# Side-chain swaps in a minibinder against RuvC

The target is RuvC from Bradymonadales, a crossover junction endodeoxyribonuclease of the family that cuts Holliday junctions.

Target sequence, possibly one domain of the protein: MLVLGIDPGSRYTGYGVVRKNGSELVYVASGRINAARAGELSARLPVIYEGIREIIETYTPEQCAVESIFFAKNAMSSLKLGHARGVALLALSMADIPLSEYPPTSIKQAVAGHGHAKKDEVQQMVKLTLKLRGELAEDAADALAVAICHCQFAGFAERLR

Starting binder, 63 residues: DEEERRREEAFDAARKAYLNINMAAFGDLLAAVGPGGVLTPEQQREMERLQEQMKEARKRLLQ

Structure prediction before any mutation:
Amino acid sequence: MLVLGIDPGSRYTGYGVVRKNGSELVYVASGRINAARAGELSARLPVIYEGIREIIETYTPEQCAVESIFFAKNAMSSLKLGHARGVALLALSMADIPLSEYPPTSIKQAVAGHGHAKKDEVQQMVKLTLKLRGELAEDAADALAVAICHCQFAGFAERLR
Amino acid sequence: DEEERRREEAFDAARKAYLNINMAAFGDLLAAVGPGGVLTPEQQREMERLQEQMKEARKRLLQ
């Protein structure tokens, strides 16, 4: 099972691709989409959209996952999801592949074992989980964490079948 | 050579031990509760137990 994780951001959108083989997780790819050069937010949105579309075409993931913000009952908090996240969700949704969303605390809990894990701790556990050595860009590590988190939830569903 | 092989085997064993908890029982608990879900008192105790086991396994990886 090939999973694409996305960490949306208006300047940089991270992506990570992980293959789940039973209980084993295999690193496939990671990186970031650089939209910062496009200038204003409205010019960045097409860059994010096209970048995600190219990643889907390149890797043909079977499932995808995105980091979410826990929605308070406050509509203004929903507007702060950011245009980048909306564009990322649009690109993923139009690809007609299963899409899941995970809160930051759930991702941290899944990857590092507790929901209050620091960013460095999460990134370290991503490297250990995927057997990665050397430097890993922050946005890429965050996107890989989303993909790993999804693999845990997908693994449970597979075992029920 | 021999010592290097032993170190790699120890690391692989520690990594597998961590993942056998993280990707099985811990992942099952997270999936049963759902993202952002509220744990029952029983699930909270199980969560804490598994977190302690993973913390111990993780120490061997981070030596």
């Amino acid at each position: 099972m090939l999973v694409l994780g996305i960490d949306p951001g208006s300047r940089y959108t991270g992506y990570g691709v992980v293959r789940k083989n039973g209980s084993e997780l295999v690193y496939v790819a990671s990186g970031r989409i650089n939209a910062a050069r496009a200038g204003e937010l409205s010019a960045r949105l097409p860059v994010i959209y096209e970048g995600i579309r190219e990643i889907i075409e390149t890797y043909t993931p079977e499932q995808c996952a995105v980091e979410s913000i826990f929605f308070a009952k406050n509509a203004m908090s929903s507007l702060k999801l950011g245009h980048a996240r909306g564009v990322a969700l649009l690109a993923l949704s139009m690809a007609d592949i299963p899409l899941s969303e995970y809160p930051p605390t759930s991702i941290k809990q899944a990857v590092a074992g507790h929901g209050h894990a620091k960013k460095d701790e999460v990134q370290q556990m991503v490297k250990l989980t995927l057997k990665l050595r050397g430097e890993l860009a922050e946005d890429a590590a965050d996107a890989l964490a989303v993909a790993i988190c999804h693999c845990q939830f997908a693994g449970f569903a597979e075992r029920l079948r | 050579d021999e010592e290097e092989r032993r170190r790699e085997e120890a690391f692989d064993a520690a990594r597998k031990a961590y993942l056998n908890i993280n990707m099985a029982a811990f992942g099952d608990l997270l999936a049963a509760v759902g993202p952002g879900g509220v744990l029952t008192p029983e699930q909270q105790r199980e969560m804490e137990r598994l977190q302690e086991q993973m913390k111990e396994a993780r120490k061997r990886l981070l030596q």

The site is mostly helical. It includes the target's Q109–G113 stretch, a patch around M125, L128 and T129, and a region containing Q152, F153, F156 and R159. The binder meets it with two helices and their connecting loop. All structures and binding outcomes here come from computational prediction, not measurement. Each mutant is built on the best design so far, called the baseline, and compared with it.

## Contacts around target Q152 and R159

The first mutant is M23S/P35F/M54N. Binder M23 rests on target L25, C151 and Q152, loop residue P35 lies against target Y102 and F153, and M54 in helix 2 grazes target G113. The combination is predicted to be damaging. No reliable bound arrangement emerges, so the effects of the three swaps cannot be separated.

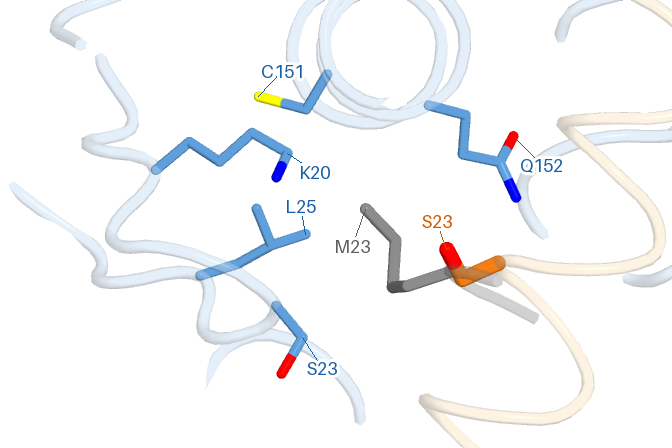
M23S overlaid on the baseline pose near target L25, C151 and Q152, with the old side chain gray, the new one orange and target residues blue. Throughout, dashed lines are the polar contacts of just the one model drawn; the discussion ignores those that don't recur across predictions.

In D28H/L62V, the original helix 1 aspartate forms a salt bridge with target R159, while the helix 2 leucine just reaches target Q124. The calculation disfavors the pair and cannot place it with confidence. Either the lost charge or the shorter nonpolar side chain could be responsible.

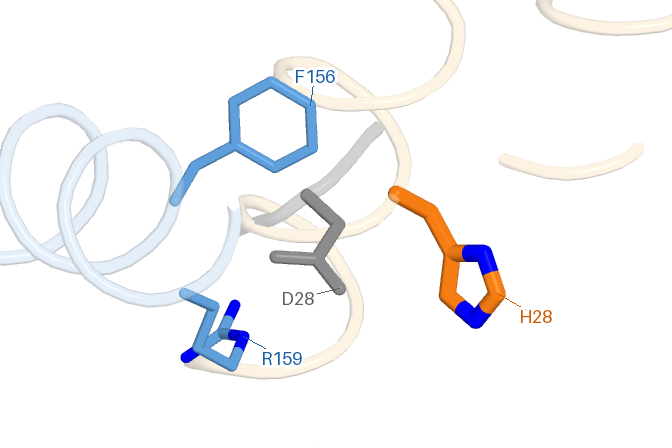
D28H superimposed on the baseline pose beside target F156 and R159.

## The central face of helix 1

Y18W replaces a binder tyrosine that hydrogen-bonds to the backbone of target V111 and leans on M125. This swap is predicted to be highly advantageous and becomes the baseline. Tryptophan lies against target V111, A112, G113 and M125 and hydrogen-bonds to T129. Its larger ring probably fills the space better while still offering a hydrogen-bond donor. Nearby, binder R15 gains a salt bridge with target E24.

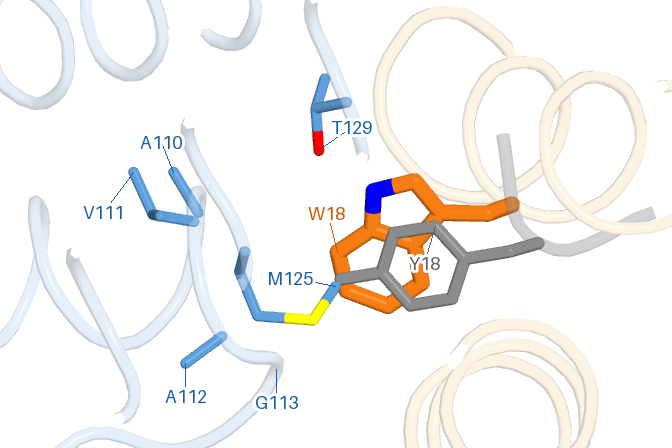
Y18W among target V111, A112, G113, M125 and T129.

Next comes F11D/R15E/N22D. Binder F11 touches target L128, R15 pairs with target E24 and bonds to the backbones of L25 and T129, and N22 hydrogen-bonds to target A110 and Q152. The mutant is strongly disfavored by the calculation, with no dependable pose. Plausibly, carboxylates are costly to bury here, and the one at position 15 may repel target E24.

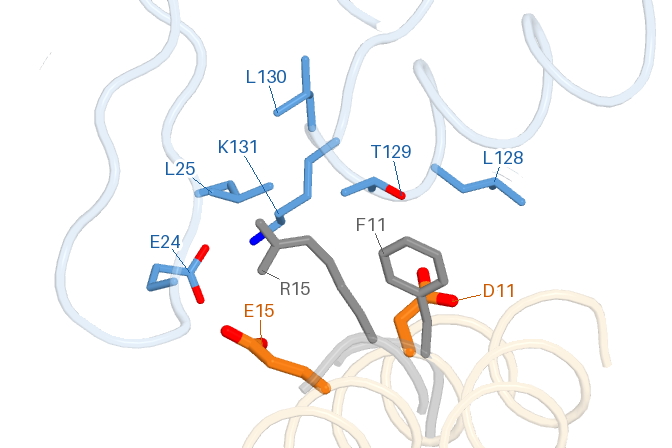
R15E and F11D laid over the baseline pose near target E24, L128, T129 and K131.

N22M/A25P/A32K changes that same asparagine, along with two binder alanines that lack steady target contacts. The calculation favors this mutant, and all three swaps carry forward. M22 gives up the side-chain hydrogen bonds but bonds through its backbone to target Q152. Binder K32 meets target F156, while P25 makes no lasting contact. Methionine may be easier to bury than asparagine, though no swap can be credited alone.

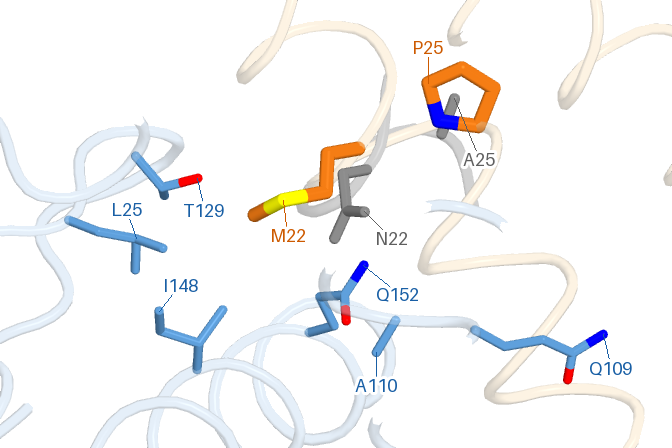
N22M and A25P with target A110, T129, I148 and Q152.

W18F/A24N alters the tryptophan that contacts target M125 and T129, plus an alanine that brushes target R159. The predicted effect is severely damaging. F18 keeps the contact with target M125 but cannot hydrogen-bond to T129. That loss may outweigh the new bond from binder N24 to target S23.

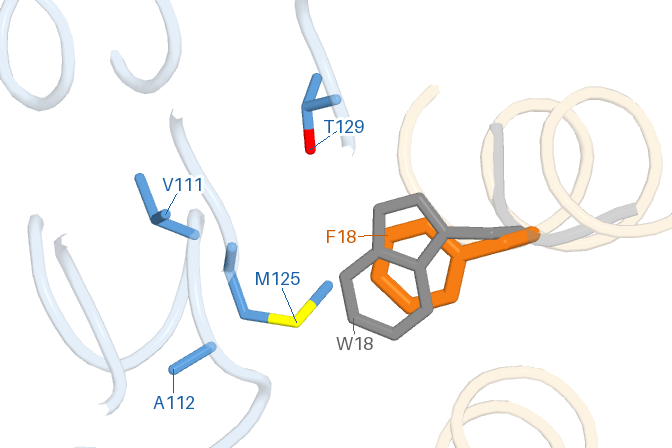
W18F beside target V111, A112, M125 and T129.

## Late helix 1, the loop and neighboring contacts

D28Q/L62S replaces the aspartate that engages target F156 and R159, and a leucine now resting on target Q124 and L128. The calculation strongly disfavors it. Neither new side chain holds a steady contact, so the cost could come from the salt bridge, the leucine's packing or both.

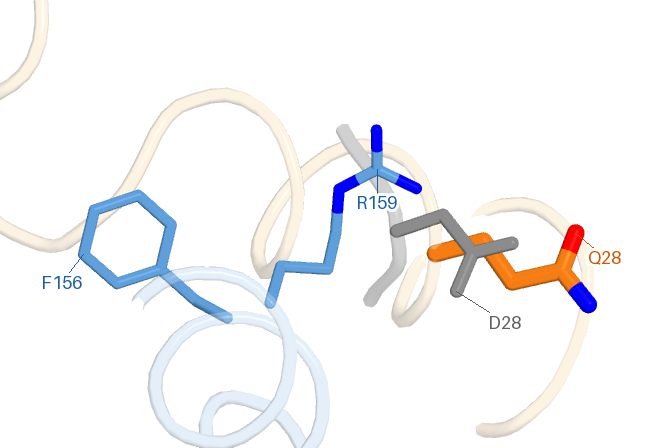
D28Q near target F156 and R159.

In L19S/F26I, the outgoing leucine touches target E24 and L25, and the phenylalanine covers target Q109 and G113. This pair is predicted to be very damaging. There is no trustworthy pose to inspect, but shrinking two hydrophobic side chains probably removes useful packing.

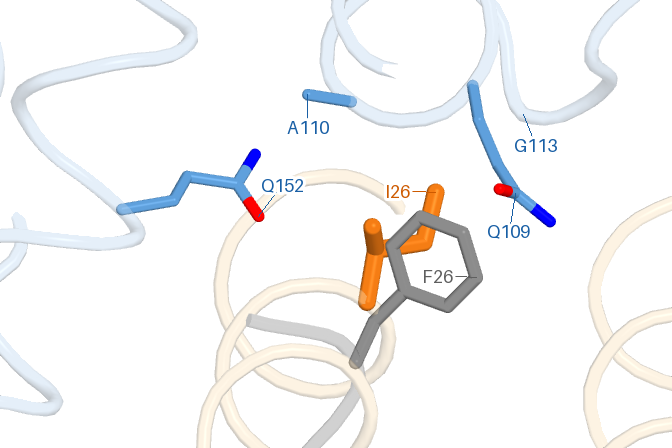
F26I with target Q109, A110, G113 and Q152.

F26L changes only the ring that lies over target Q109 and G113. It is disfavored by the calculation. Leucine merely skims target Q109 and Q152, and new contacts from binder M22 and Q51 do not compensate. A broad, flat ring seems better suited to the surface around a glycine.

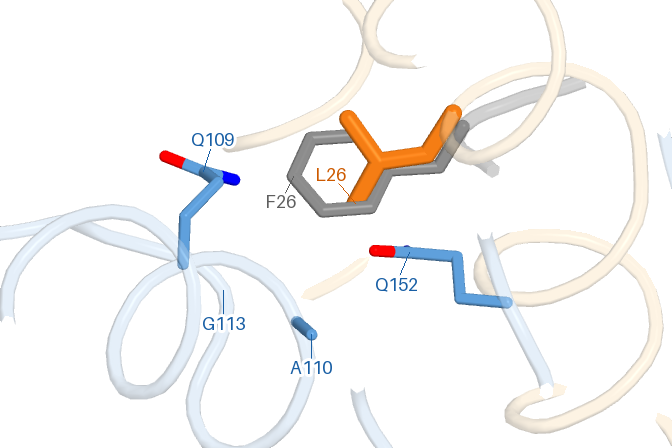
F26L next to target Q109, A110, G113 and Q152.

P35D puts an acid in place of the loop proline, which sits against target Y102, P103 and F153. The swap is predicted to be damaging. Aspartate finds no stable partner, suggesting that this aromatic patch prefers proline's compact, nonpolar ring.

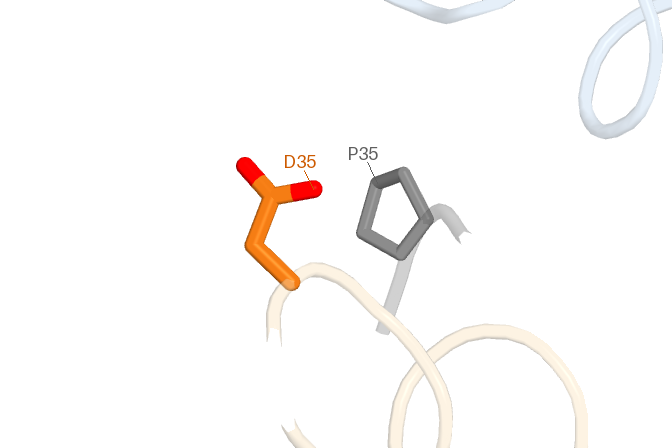
P35D, with the baseline binder laid onto the mutant's pose.

## Both helices along target G113 and L128

W18L/A31V/Q51L spans both helices. Binder W18 contacts target M125 and T129, A31 nestles against target F153 and F156, and Q51 hydrogen-bonds to the backbone of target G113. The calculation heavily disfavors the mutant and yields no convincing complex. Neither leucine can make side-chain hydrogen bonds, and valine may crowd the aromatic rings, but their shares of the cost are unknown.

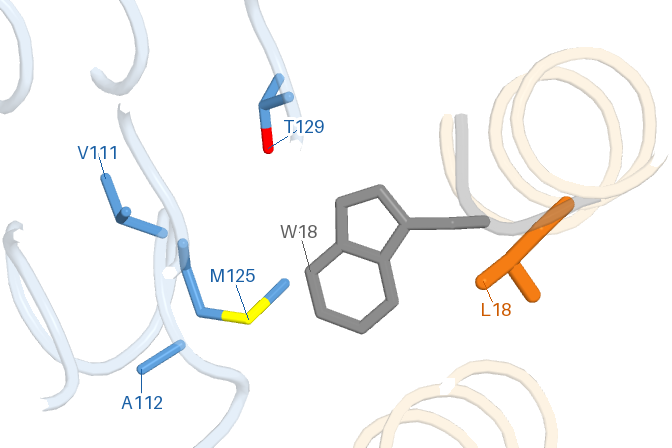
W18L overlaid on the baseline pose among target V111, A112, M125 and T129.

R15L/A24G removes the arginine that engages target E24, L25, T129 and K131, and the alanine at the fringe of target R159. The pair is predicted to be advantageous and becomes the baseline. L15 settles on target L128, while G24 has no steady contact. Binder L19 and M22 now reach target T129, and binder L62 reaches target M125. Broader nonpolar packing may more than repay the lost salt bridges, including that between binder D12 and target K131, although neither swap is tested alone.

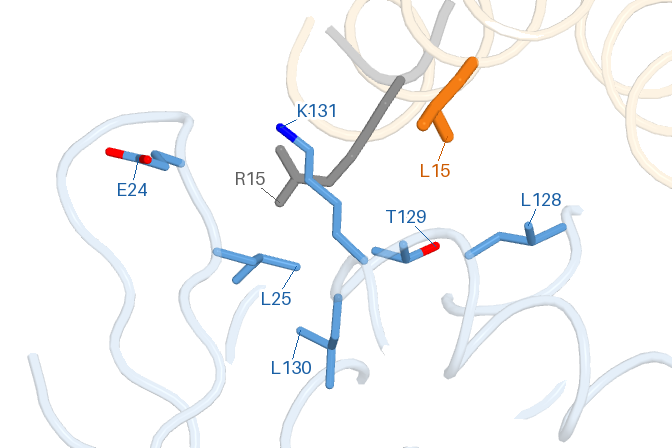
R15L near target E24, L25, L128, T129 and K131.

W18Y/D28E/L61I changes the tryptophan at target A112, M125 and T129, the aspartate paired with target R159, and a leucine on target L128. It is strongly disfavored by the calculation. Tyrosine bonds to the backbone of target V111 instead of to T129, glutamate holds no contact, and isoleucine stays on target L128. Given the earlier result for Y18W alone, its reversal is the likeliest cause.

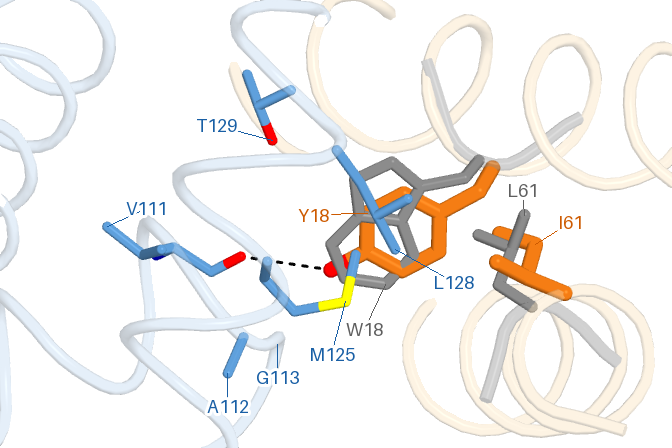
W18Y and L61I with target V111, M125, L128 and T129.

## Helix 2 and the edges of the site

D28S alters only the binder's salt-bridge partner for target R159. The swap is predicted to be tolerated, with essentially no change, and the baseline keeps D28. Serine makes no steady contact, so the bridge appears dispensable, perhaps because water competes for both charges. The accompanying swaps may therefore explain the earlier losses involving position 28, two of which also replace binder L62.

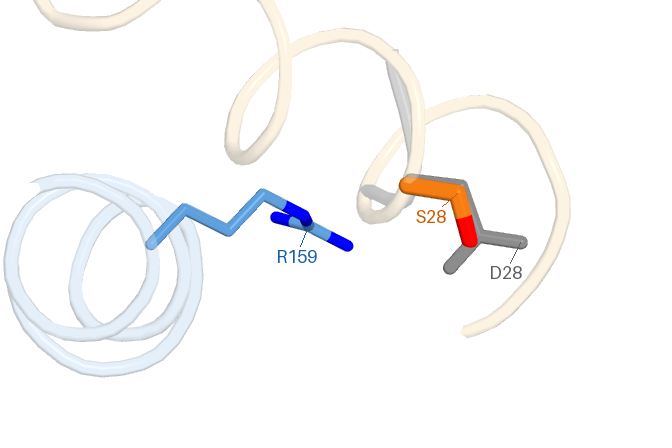
D28S beside target R159.

M54L exchanges a helix 2 methionine that only grazes target G113. The calculation strongly disfavors it. Leucine touches G113 just as lightly, so the local contacts do not explain the result. Elsewhere, binder W18 and M22 lose their interactions with target T129, and binder L15 leaves target L128, hinting that the branched side chain shifts how the helices sit.

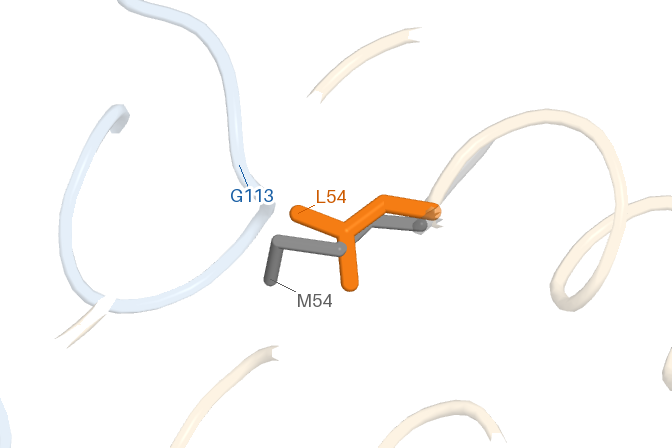
M54L next to target G113.

P35L puts a larger nonpolar residue where proline meets target Y102 and F153. It is predicted to be highly damaging, and the binder cannot be reliably placed. Since aspartate and the phenylalanine-containing mutant are also disfavored, proline's shape or its restraint of the loop probably matters more than hydrophobicity alone.

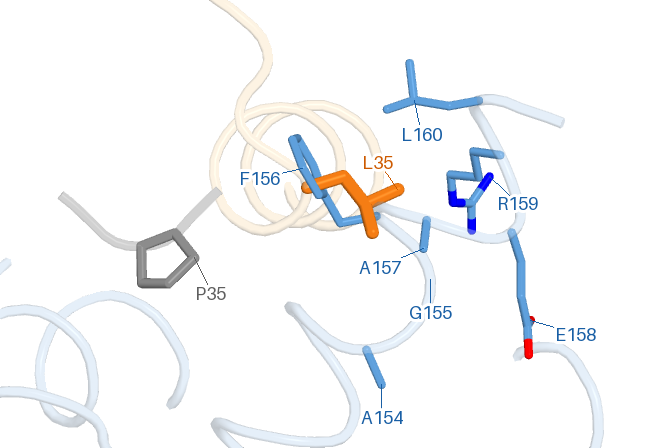
P35L superimposed on the baseline pose, with target residues A154 through L160.

## The whole interface

The best design carries R15L/Y18W/N22M/A24G/A25P/A32K. The calculation favors it strongly over the start and models its interface with confidence.

Final sequence: DEEERRREEAFDAALKAWLNIMMGPFGDLLAKVGPGGVLTPEQQREMERLQEQMKEARKRLLQ

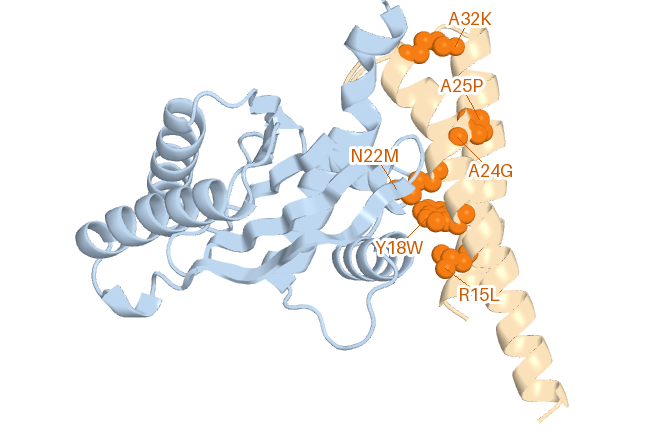
The final complex, with the target pale blue, the binder pale orange and side chains that differ from the start as orange spheres.

The predictions favor a largely nonpolar face on helix 1, built around tryptophan at binder position 18, which covers target A112 and M125 and hydrogen-bonds to T129. Single swaps also support phenylalanine at 26, proline at 35 and methionine at 54. Leucine at 15 and methionine at 22 are favored within combinations, and the case for leucines at 19 and 62 is similarly indirect. In the final model, binder F11, L30 and L61 add packing, while Q51 and R58 supply polar contacts to target G113 and E121 respectively, though none is tested alone.

The salt bridge from binder position 28 appears optional. The predictions argue against smaller side chains at 18 or 26, replacing the loop proline, leucine at 54, and placing acids together at 11, 15 and 22.